# Side-chain replacements in an antibody Fv directed at a Rhizobium DUF6894 protein

The surface covered by the antibody Fv consisted of a glycine-containing loop and the neighbouring strands of a DUF6894 domain-containing protein from Rhizobium. The loop presented an aspartate and a phenylalanine, and the strands an arginine and a lysine.

Target sequence: MTRYFFDIDNGDGFIPDQMGKNLDRNVEITDEIAQIVTDISNDEINGRDDFRVKVSVRDEAGNPIAVSTMTFATEWLKKES

Starting Fv: VH: EVQLVQSGAEVKKPGASVKVSCKASGYTFTSYSIHWVRQAPGQGLEWMGRIEPKDGATNYAQKFQGRVTMTRDTSISTAYMELSRLRSDDTAVYYCARSLMDYWGQGTLVTVSS VL: QSVLTQPPSVSEAPRQRVTISCSGSSSNILVMFVHWYQQLPGKAPKLLIYYDDERAAGVSDRFSGSKSGTSASLAISGLQSEDEADYYCAAIDSSINETVFGGGTKLTVL

Co-folded model of the target and the binder:
Amino acid sequence: MTRYFFDIDNGDGFIPDQMGKNLDRNVEITDEIAQIVTDISNDEINGRDDFRVKVSVRDEAGNPIAVSTMTFATEWLKKES
Amino acid sequence: EVQLVQSGAEVKKPGASVKVSCKASGYTFTSYSIHWVRQAPGQGLEWMGRIEPKDGATNYAQKFQGRVTMTRDTSISTAYMELSRLRSDDTAVYYCARSLMDYWGQGTLVTVSS
Amino acid sequence: QSVLTQPPSVSEAPRQRVTISCSGSSSNILVMFVHWYQQLPGKAPKLLIYYDDERAAGVSDRFSGSKSGTSASLAISGLQSEDEADYYCAAIDSSINETVFGGGTKLTVL
């Protein structure tokens, strides 16, 4: 078990992870990132057409482990009829 | 269209306070943060802090902690930045900017002189 | 003494290409979005590039952003006299939880 911290950058603000989570494998890290991105998307979709989020993973010593970027983009199509 | 319109230029003496306003229009005010950035004559940009208009939560740059107060009035879509205990090196143009700093106010010149 | 380091000035001939660098660290550029701003003389700053490489609305495709590791770059192709301005990079620094700007780069088109 290694403790990892999942920090969030939404382009405008930074949310450091104060608690962390004990995980065993890299697939668990990726699964946790996916959960975080899902939760952020639910919160950010209200009234927003476009946003990006970075989730950065660090270990207990502060070493960077991974950075994931999620992009949400909406293109409004004009209808002729 | 998104617009941020700031209050007019101010001349202050050392030790006074200044409060700059920033009126937003053309978007949902409570959905986007407001940043305050200043620029001394001939100098670069300096981030002062940001406010979330929805709940009034703030994050101040350490340099200004204890001297700056950022507030808002959601009923008139207006953000405020107040800087206290002014000194001559606070002479600068003060900008408000929306989230991602994608839209900027026109700037407010604050001159601090004795 | 900016946390993000930019060259103080760059210059290049019209119609040529110029690159403006922005050097940071593992607490900012490596893990955070980089944004770029243009400031024309006497004007407020204007967003050019955000989210590392996305052009803001109305910005010419002559402008592009990129990053690698702890460094970011703004490239301007087809230089025009109207491009003479100061250019700033910005990112959040995670160690202090603040937005930091580069010191700015003055572009001259000769």

Residues are numbered sequentially along each chain. Initially, the heavy chain gathered around target Asp12, while the light chain extended from target Phe14 to Arg52 and Lys54. All structures were computed, and every outcome came from a predicted rating of the interface, not a measurement. Each variant was compared with the parent sequence, the best design up to that point.

## 1. Heavy-chain L100R

Heavy-chain Leu100, in CDR-H3, lay against target Gly11 and Asp12 and hydrogen-bonded to the latter through its backbone. With arginine, computed binding was essentially unchanged, and leucine was kept. Arginine added a hydrogen bond to the backbone of target Asn10, but nearness to target Arg48 and lost light-chain contacts with the loop may have offset this.

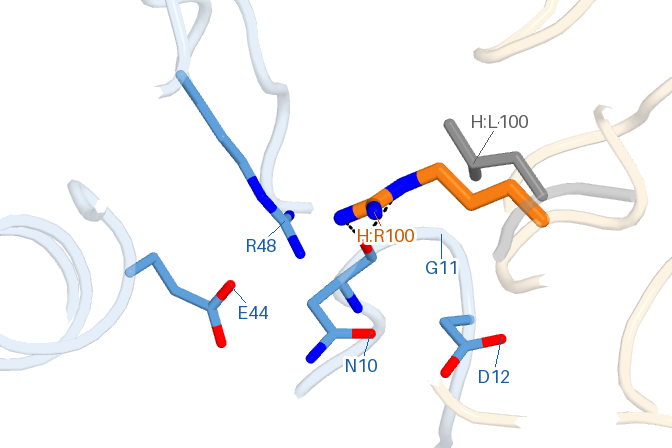
Heavy-chain L100R, with the old side chain in gray, the new in orange, and target residues including Asn10, Asp12 and Arg48 in blue. Each close-up shows one of several predicted models, with close polar atoms joined by dashes; the text follows the consensus of the predictions, so the two can differ.

## 2. Light-chain S94R

Light-chain Ser94, in CDR-L3, rested on target Phe14. The arginine variant came out level in the prediction and was not adopted. It retained that contact, formed a salt bridge with target Asp7 and hydrogen-bonded to target Ser56. It also pressed against target Arg58, whose like charge perhaps cancelled the gains.

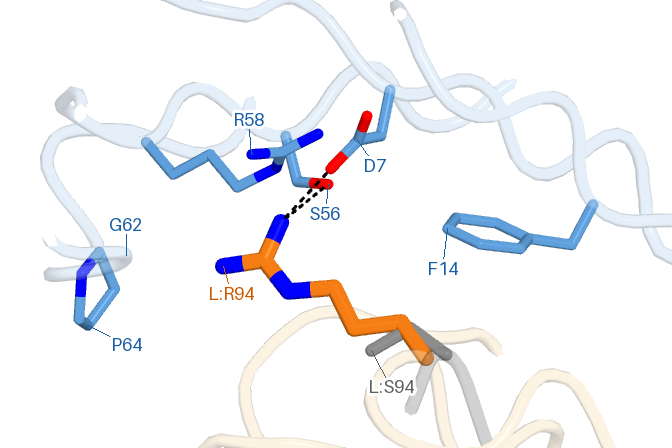
Light-chain S94R with target Asp7, Phe14, Ser56 and Arg58.

## 3. Light-chain D52W

Light-chain Asp52, in CDR-L2, formed a salt bridge with target Lys54. The calculation showed no clear preference between it and tryptophan, so aspartate stayed. The ring lay against the lysine, while light-chain Val31 exchanged contacts with target Ser56 and Val67 for a backbone hydrogen bond to that lysine. The new interactions may have compensated for the lost charge pair.

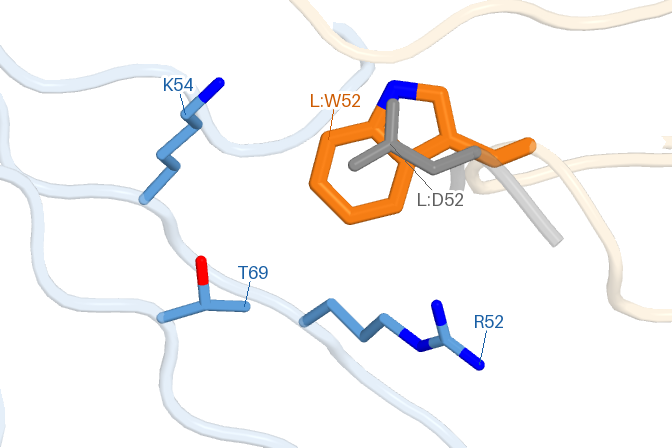
Light-chain D52W with target Arg52, Lys54 and Thr69.

## 4. Light-chain D52E

The same aspartate, paired with target Lys54, was lengthened to glutamate. Computed binding went up, and this variant became the parent sequence. The salt bridge persisted and no new contact explained the gain, although the extra methylene may have let the charges meet with less strain.

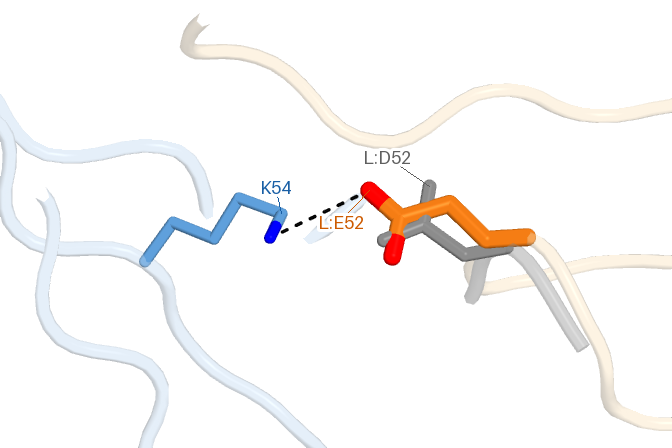
Light-chain D52E beside target Lys54.

## 5. Light-chain S94L

Leucine replaced light-chain Ser94, which touched target Phe14. The variant came out far behind in the prediction and was discarded. The model could not place the complex reliably, leaving no contacts to interpret. Since arginine had been tolerated, size alone seemed an unlikely cause.

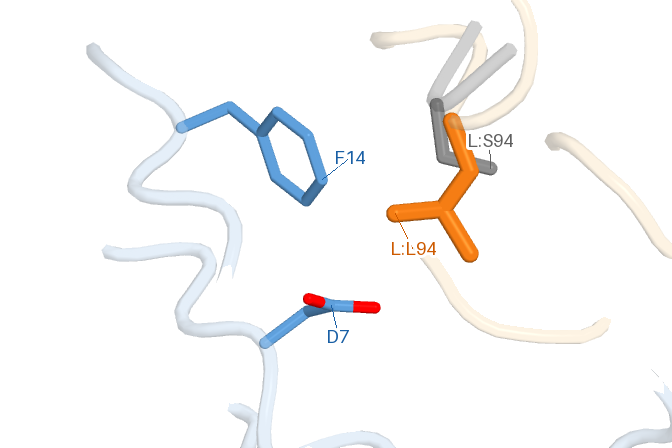
Light-chain S94L with target Asp7 and Phe14.

## 6. Light-chain F33V and N97W

Valine replaced light-chain Phe33 in CDR-L1, and tryptophan replaced light-chain Asn97 in CDR-L3. The phenylalanine had spanned target Asp9 to Gly11, Arg52 to Lys54, and Thr69, while the asparagine had touched target Phe14. The pair was strongly disfavored by the calculation and dropped. No dependable binding geometry emerged. Loss of the central ring was a plausible cause, but the two effects could not be separated.

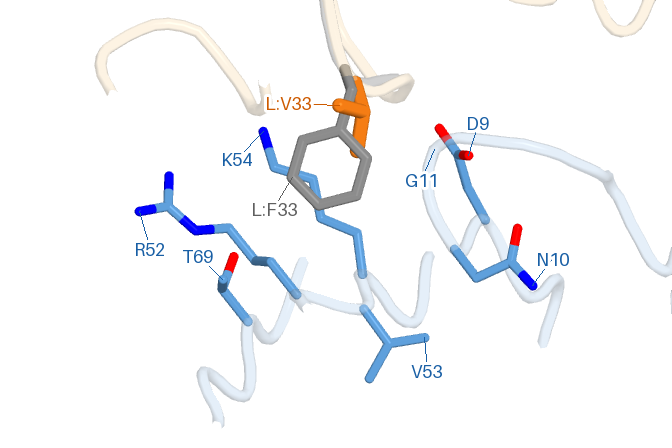
Light-chain F33V with target Asp9 to Gly11, Arg52 to Lys54, and Thr69.

## 7. Heavy-chain Y32D

Heavy-chain Tyr32, in CDR-H1, only grazed target Arg48. The aspartate variant was superior by the score and became the parent sequence. The new residue made no lasting contact, and heavy-chain Arg50 lost its hydrogen bond to the backbone of target Asp12. The contacts therefore left the gain unexplained, though longer-range attraction to target Arg48 was possible.

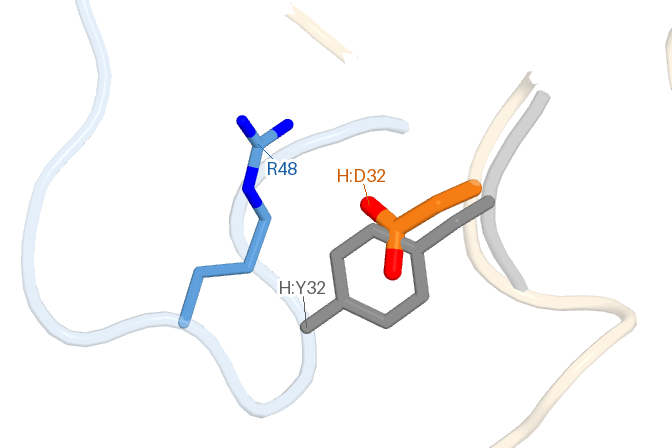
Heavy-chain Y32D with target Arg48.

## 8. Light-chain S94L

Light-chain Ser94, still against target Phe14, was changed to leucine in the updated parent sequence. Computed binding fell sharply, and serine was retained. Leucine kept the contact, and light-chain Val31 gained a backbone hydrogen bond to target Ser56, so the contacts offered no reason for the fall.

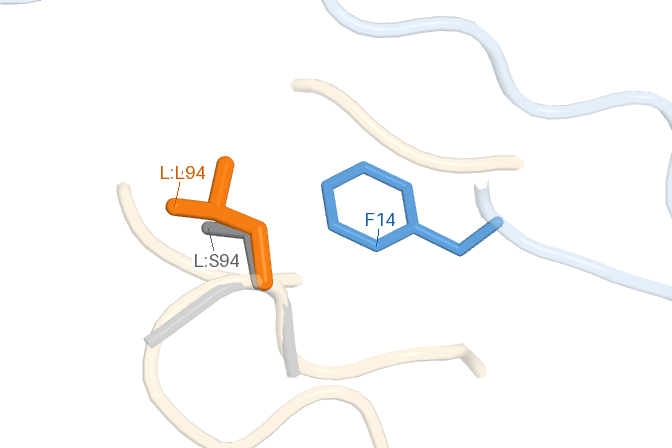
Light-chain S94L beside target Phe14.

## 9. Light-chain I92L

Light-chain Ile92, in CDR-L3, sat against target Gly13 and Phe14. The leucine variant was less likely to bind, by the model, and was set aside. Leucine additionally reached target Asp9, but packing was lost between heavy-chain Leu100 and target Asp12, and between light-chain Phe33 and target Asn10. The altered branching may have shifted the loop's seating.

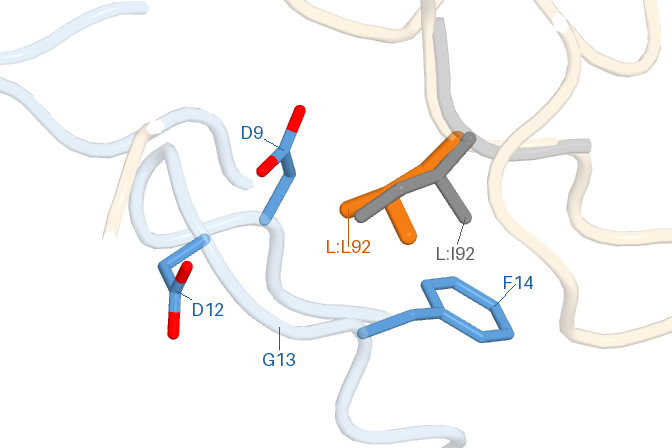
Light-chain I92L with target Asp9, Asp12, Gly13 and Phe14.

## 10. Light-chain M32V and N97F

Light-chain Met32, in CDR-L1, contacted target Asp9 and Phe14, and light-chain Asn97 shared the latter. Replacing them with valine and phenylalanine, respectively, left computed binding about where it was, and neither was carried forward. Both kept their partners, and phenylalanine also reached target Pro16. Either each change mattered little or their effects cancelled.

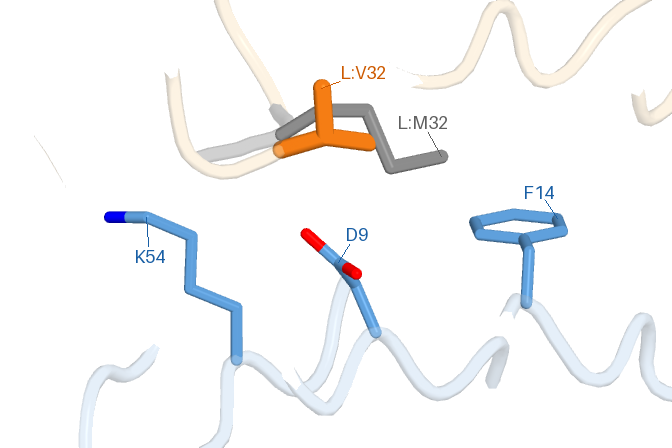
Light-chain M32V with target Asp9, Phe14 and Lys54.

## 11. Light-chain Y51D

Light-chain Tyr51, in CDR-L2, lay along target Arg52 and made a backbone hydrogen bond to it. Aspartate proved markedly inferior by the score and was rejected. The modelled complex was too uncertain to interpret. The target arginine probably benefited from a broad aromatic face, which an opposite charge could not replace.

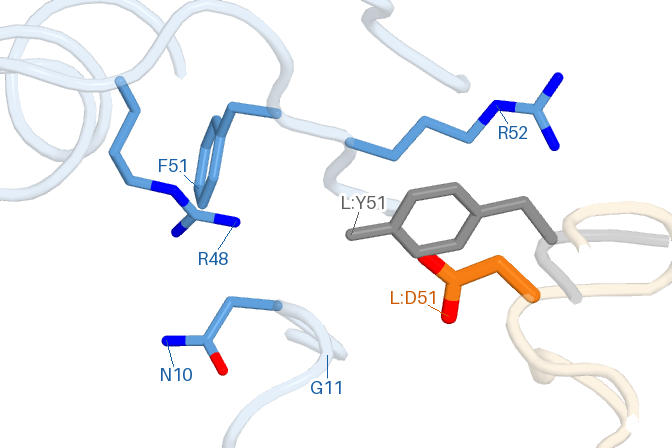
Light-chain Y51D with target Gly11, Phe51 and Arg52.

## 12. Light-chain E52D

Light-chain Glu52, salt-bridged to target Lys54, was returned to aspartate. The reversion came out behind in the prediction, so glutamate remained. The bridge survived, and light-chain Tyr51 gained contact with target Gly11. Together with variant 4, this suggested that the reach of the acid mattered.

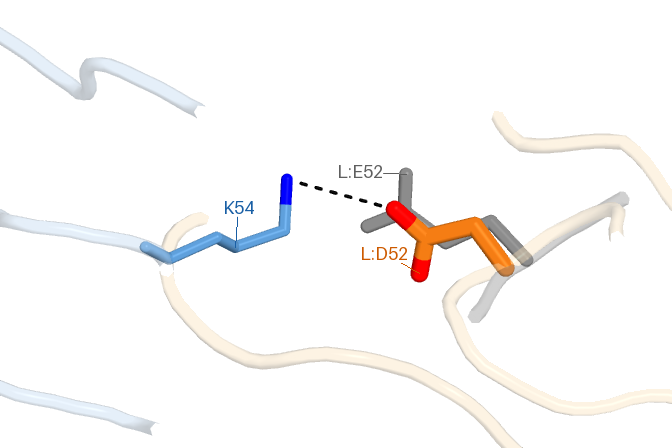
Light-chain E52D beside target Lys54.

## 13. Light-chain F33D

Aspartate replaced light-chain Phe33, which lay across both the target's loop and its strands. By the model, this variant was much less likely to bind, and it was abandoned. No trustworthy arrangement of the complex was obtained. A short carboxylate presumably failed to fill the ring's space and may have been repelled by target Asp9.

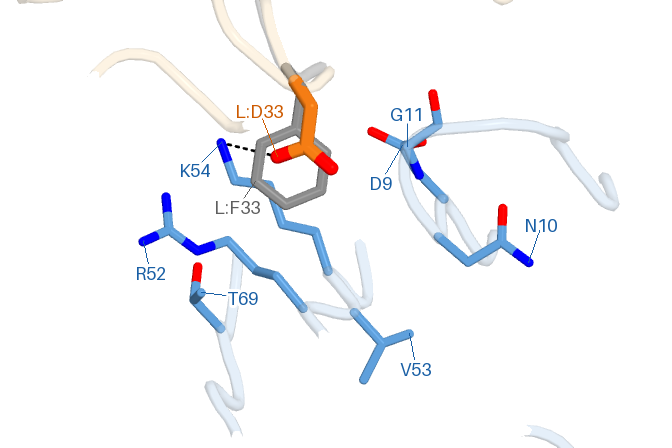
Light-chain F33D with target Asp9 to Gly11, Arg52 to Lys54, and Thr69.

## 14. Light-chain S94D

Light-chain Ser94, adjoining target Phe14, was replaced with aspartate. The calculation disfavored the change, and the parent sequence stood. Aspartate preserved the contact but lay close to target Asp7, making charge repulsion a likely cost.

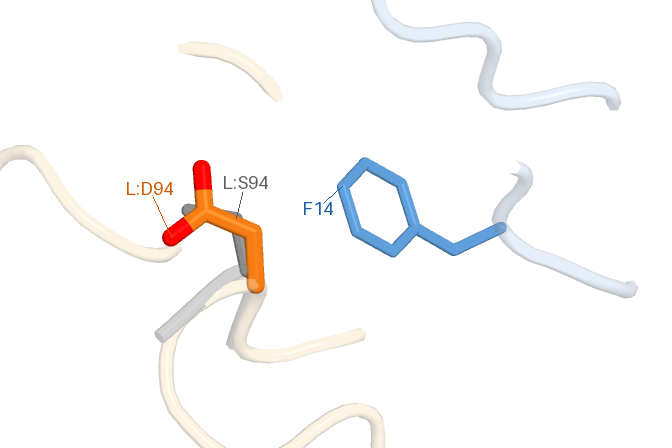
Light-chain S94D beside target Phe14.

## 15. Light-chain M32G and E54A

Glycine replaced light-chain Met32, which touched target Asp9 and Phe14, and alanine replaced light-chain Glu54, a CDR-L2 residue salt-bridged to target Arg52. The variant came out ahead in the prediction and became the parent sequence.

Both new residues merely brushed the target, and light-chain Phe33 lost its backbone hydrogen bond to target Asp9. However, light-chain Tyr50 gained a hydrogen bond to target Asp50, and light-chain Ile92 reached target Asp12. Smaller residues may have let the surfaces settle differently, or removing an acid near target Asp50 may have eased repulsion. Neither replacement could be credited alone.

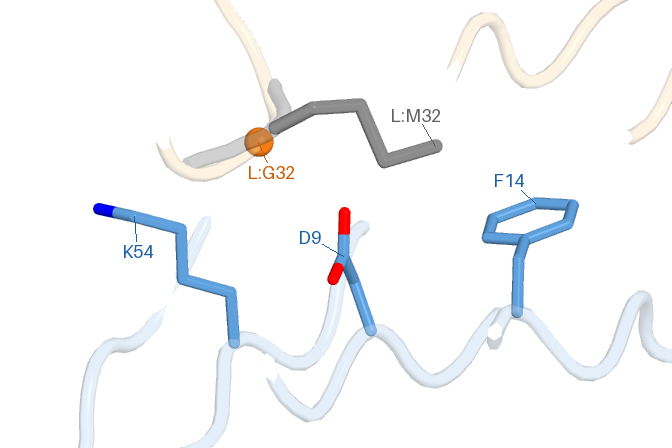
Light-chain M32G with target Asp9, Phe14 and Lys54.

## 16. Heavy-chain S99G

Heavy-chain Ser99, in CDR-H3, made marginal contact with target Asp12. Computed binding went down with glycine, and serine was kept. The marginal contact remained, but heavy-chain Leu100 lost its backbone hydrogen bond to that aspartate, possibly because glycine loosened CDR-H3.

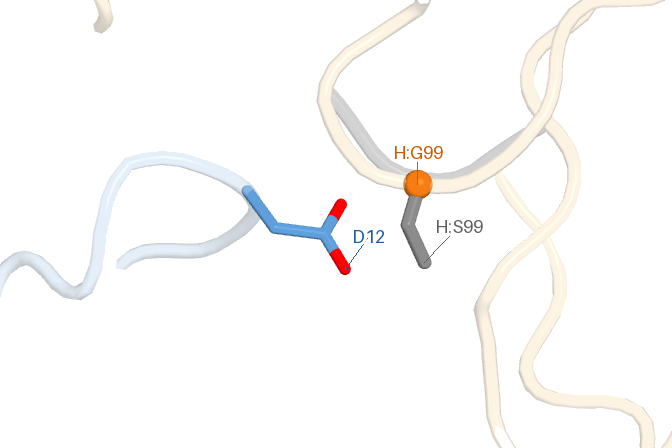
Heavy-chain S99G beside target Asp12.

## 17. Light-chain S94L

Leucine again replaced light-chain Ser94 against target Phe14, now in the parent sequence from variant 15. It was far inferior by the score and was not retained. Leucine touched both target Phe14 and Asp7. Crowding that carboxylate with a nonpolar group may have been costly, an inference consistent with the tolerance of arginine and the penalty for aspartate.

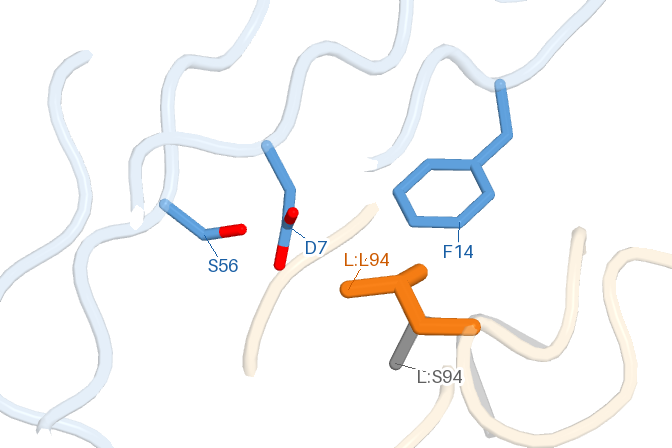
Light-chain S94L with target Asp7, Phe14 and Ser56.

## The resulting design and the preferences of the target

The best design was variant 15, carrying heavy-chain Y32D and light-chain M32G, D52E and E54A. It came out far ahead of the starting Fv in the prediction, with a confidently modelled interface.

Final Fv: VH: EVQLVQSGAEVKKPGASVKVSCKASGYTFTSDSIHWVRQAPGQGLEWMGRIEPKDGATNYAQKFQGRVTMTRDTSISTAYMELSRLRSDDTAVYYCARSLMDYWGQGTLVTVSS VL: QSVLTQPPSVSEAPRQRVTISCSGSSSNILVGFVHWYQQLPGKAPKLLIYYEDARAAGVSDRFSGSKSGTSASLAISGLQSEDEADYYCAAIDSSINETVFGGGTKLTVL

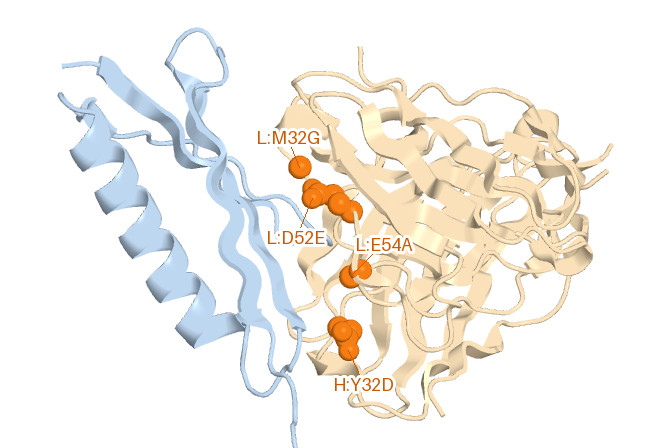
The final complex, with the target in pale blue, the Fv in pale orange and side chains differing from the start as orange spheres.

The predictions favored an aromatic centre, with light-chain Phe33 spanning loop and strands and light-chain Tyr51 against target Arg52. Beside it, acids met the target's basic residues: light-chain Asp53, never varied, paired with target Arg52, and glutamate was preferred to aspartate at light-chain position 52, opposite target Lys54. Target Asp12 was held by hydrogen bonds from heavy-chain Ser33 and His35, both untested, and from the backbone of heavy-chain Leu100. Around target Phe14, the calculation favored isoleucine over leucine at light-chain position 92, and a polar, non-acidic residue at light-chain position 94.

At the margins, the predictions favored aspartate at heavy-chain position 32 and, jointly, small residues at light-chain positions 32 and 54; added contacts alone did not ensure a predicted gain. The changes to avoid, by the model, were chiefly exchanging either central aromatic ring for aspartate and placing leucine at light-chain position 94, followed by an acid at that position or glycine at heavy-chain position 99.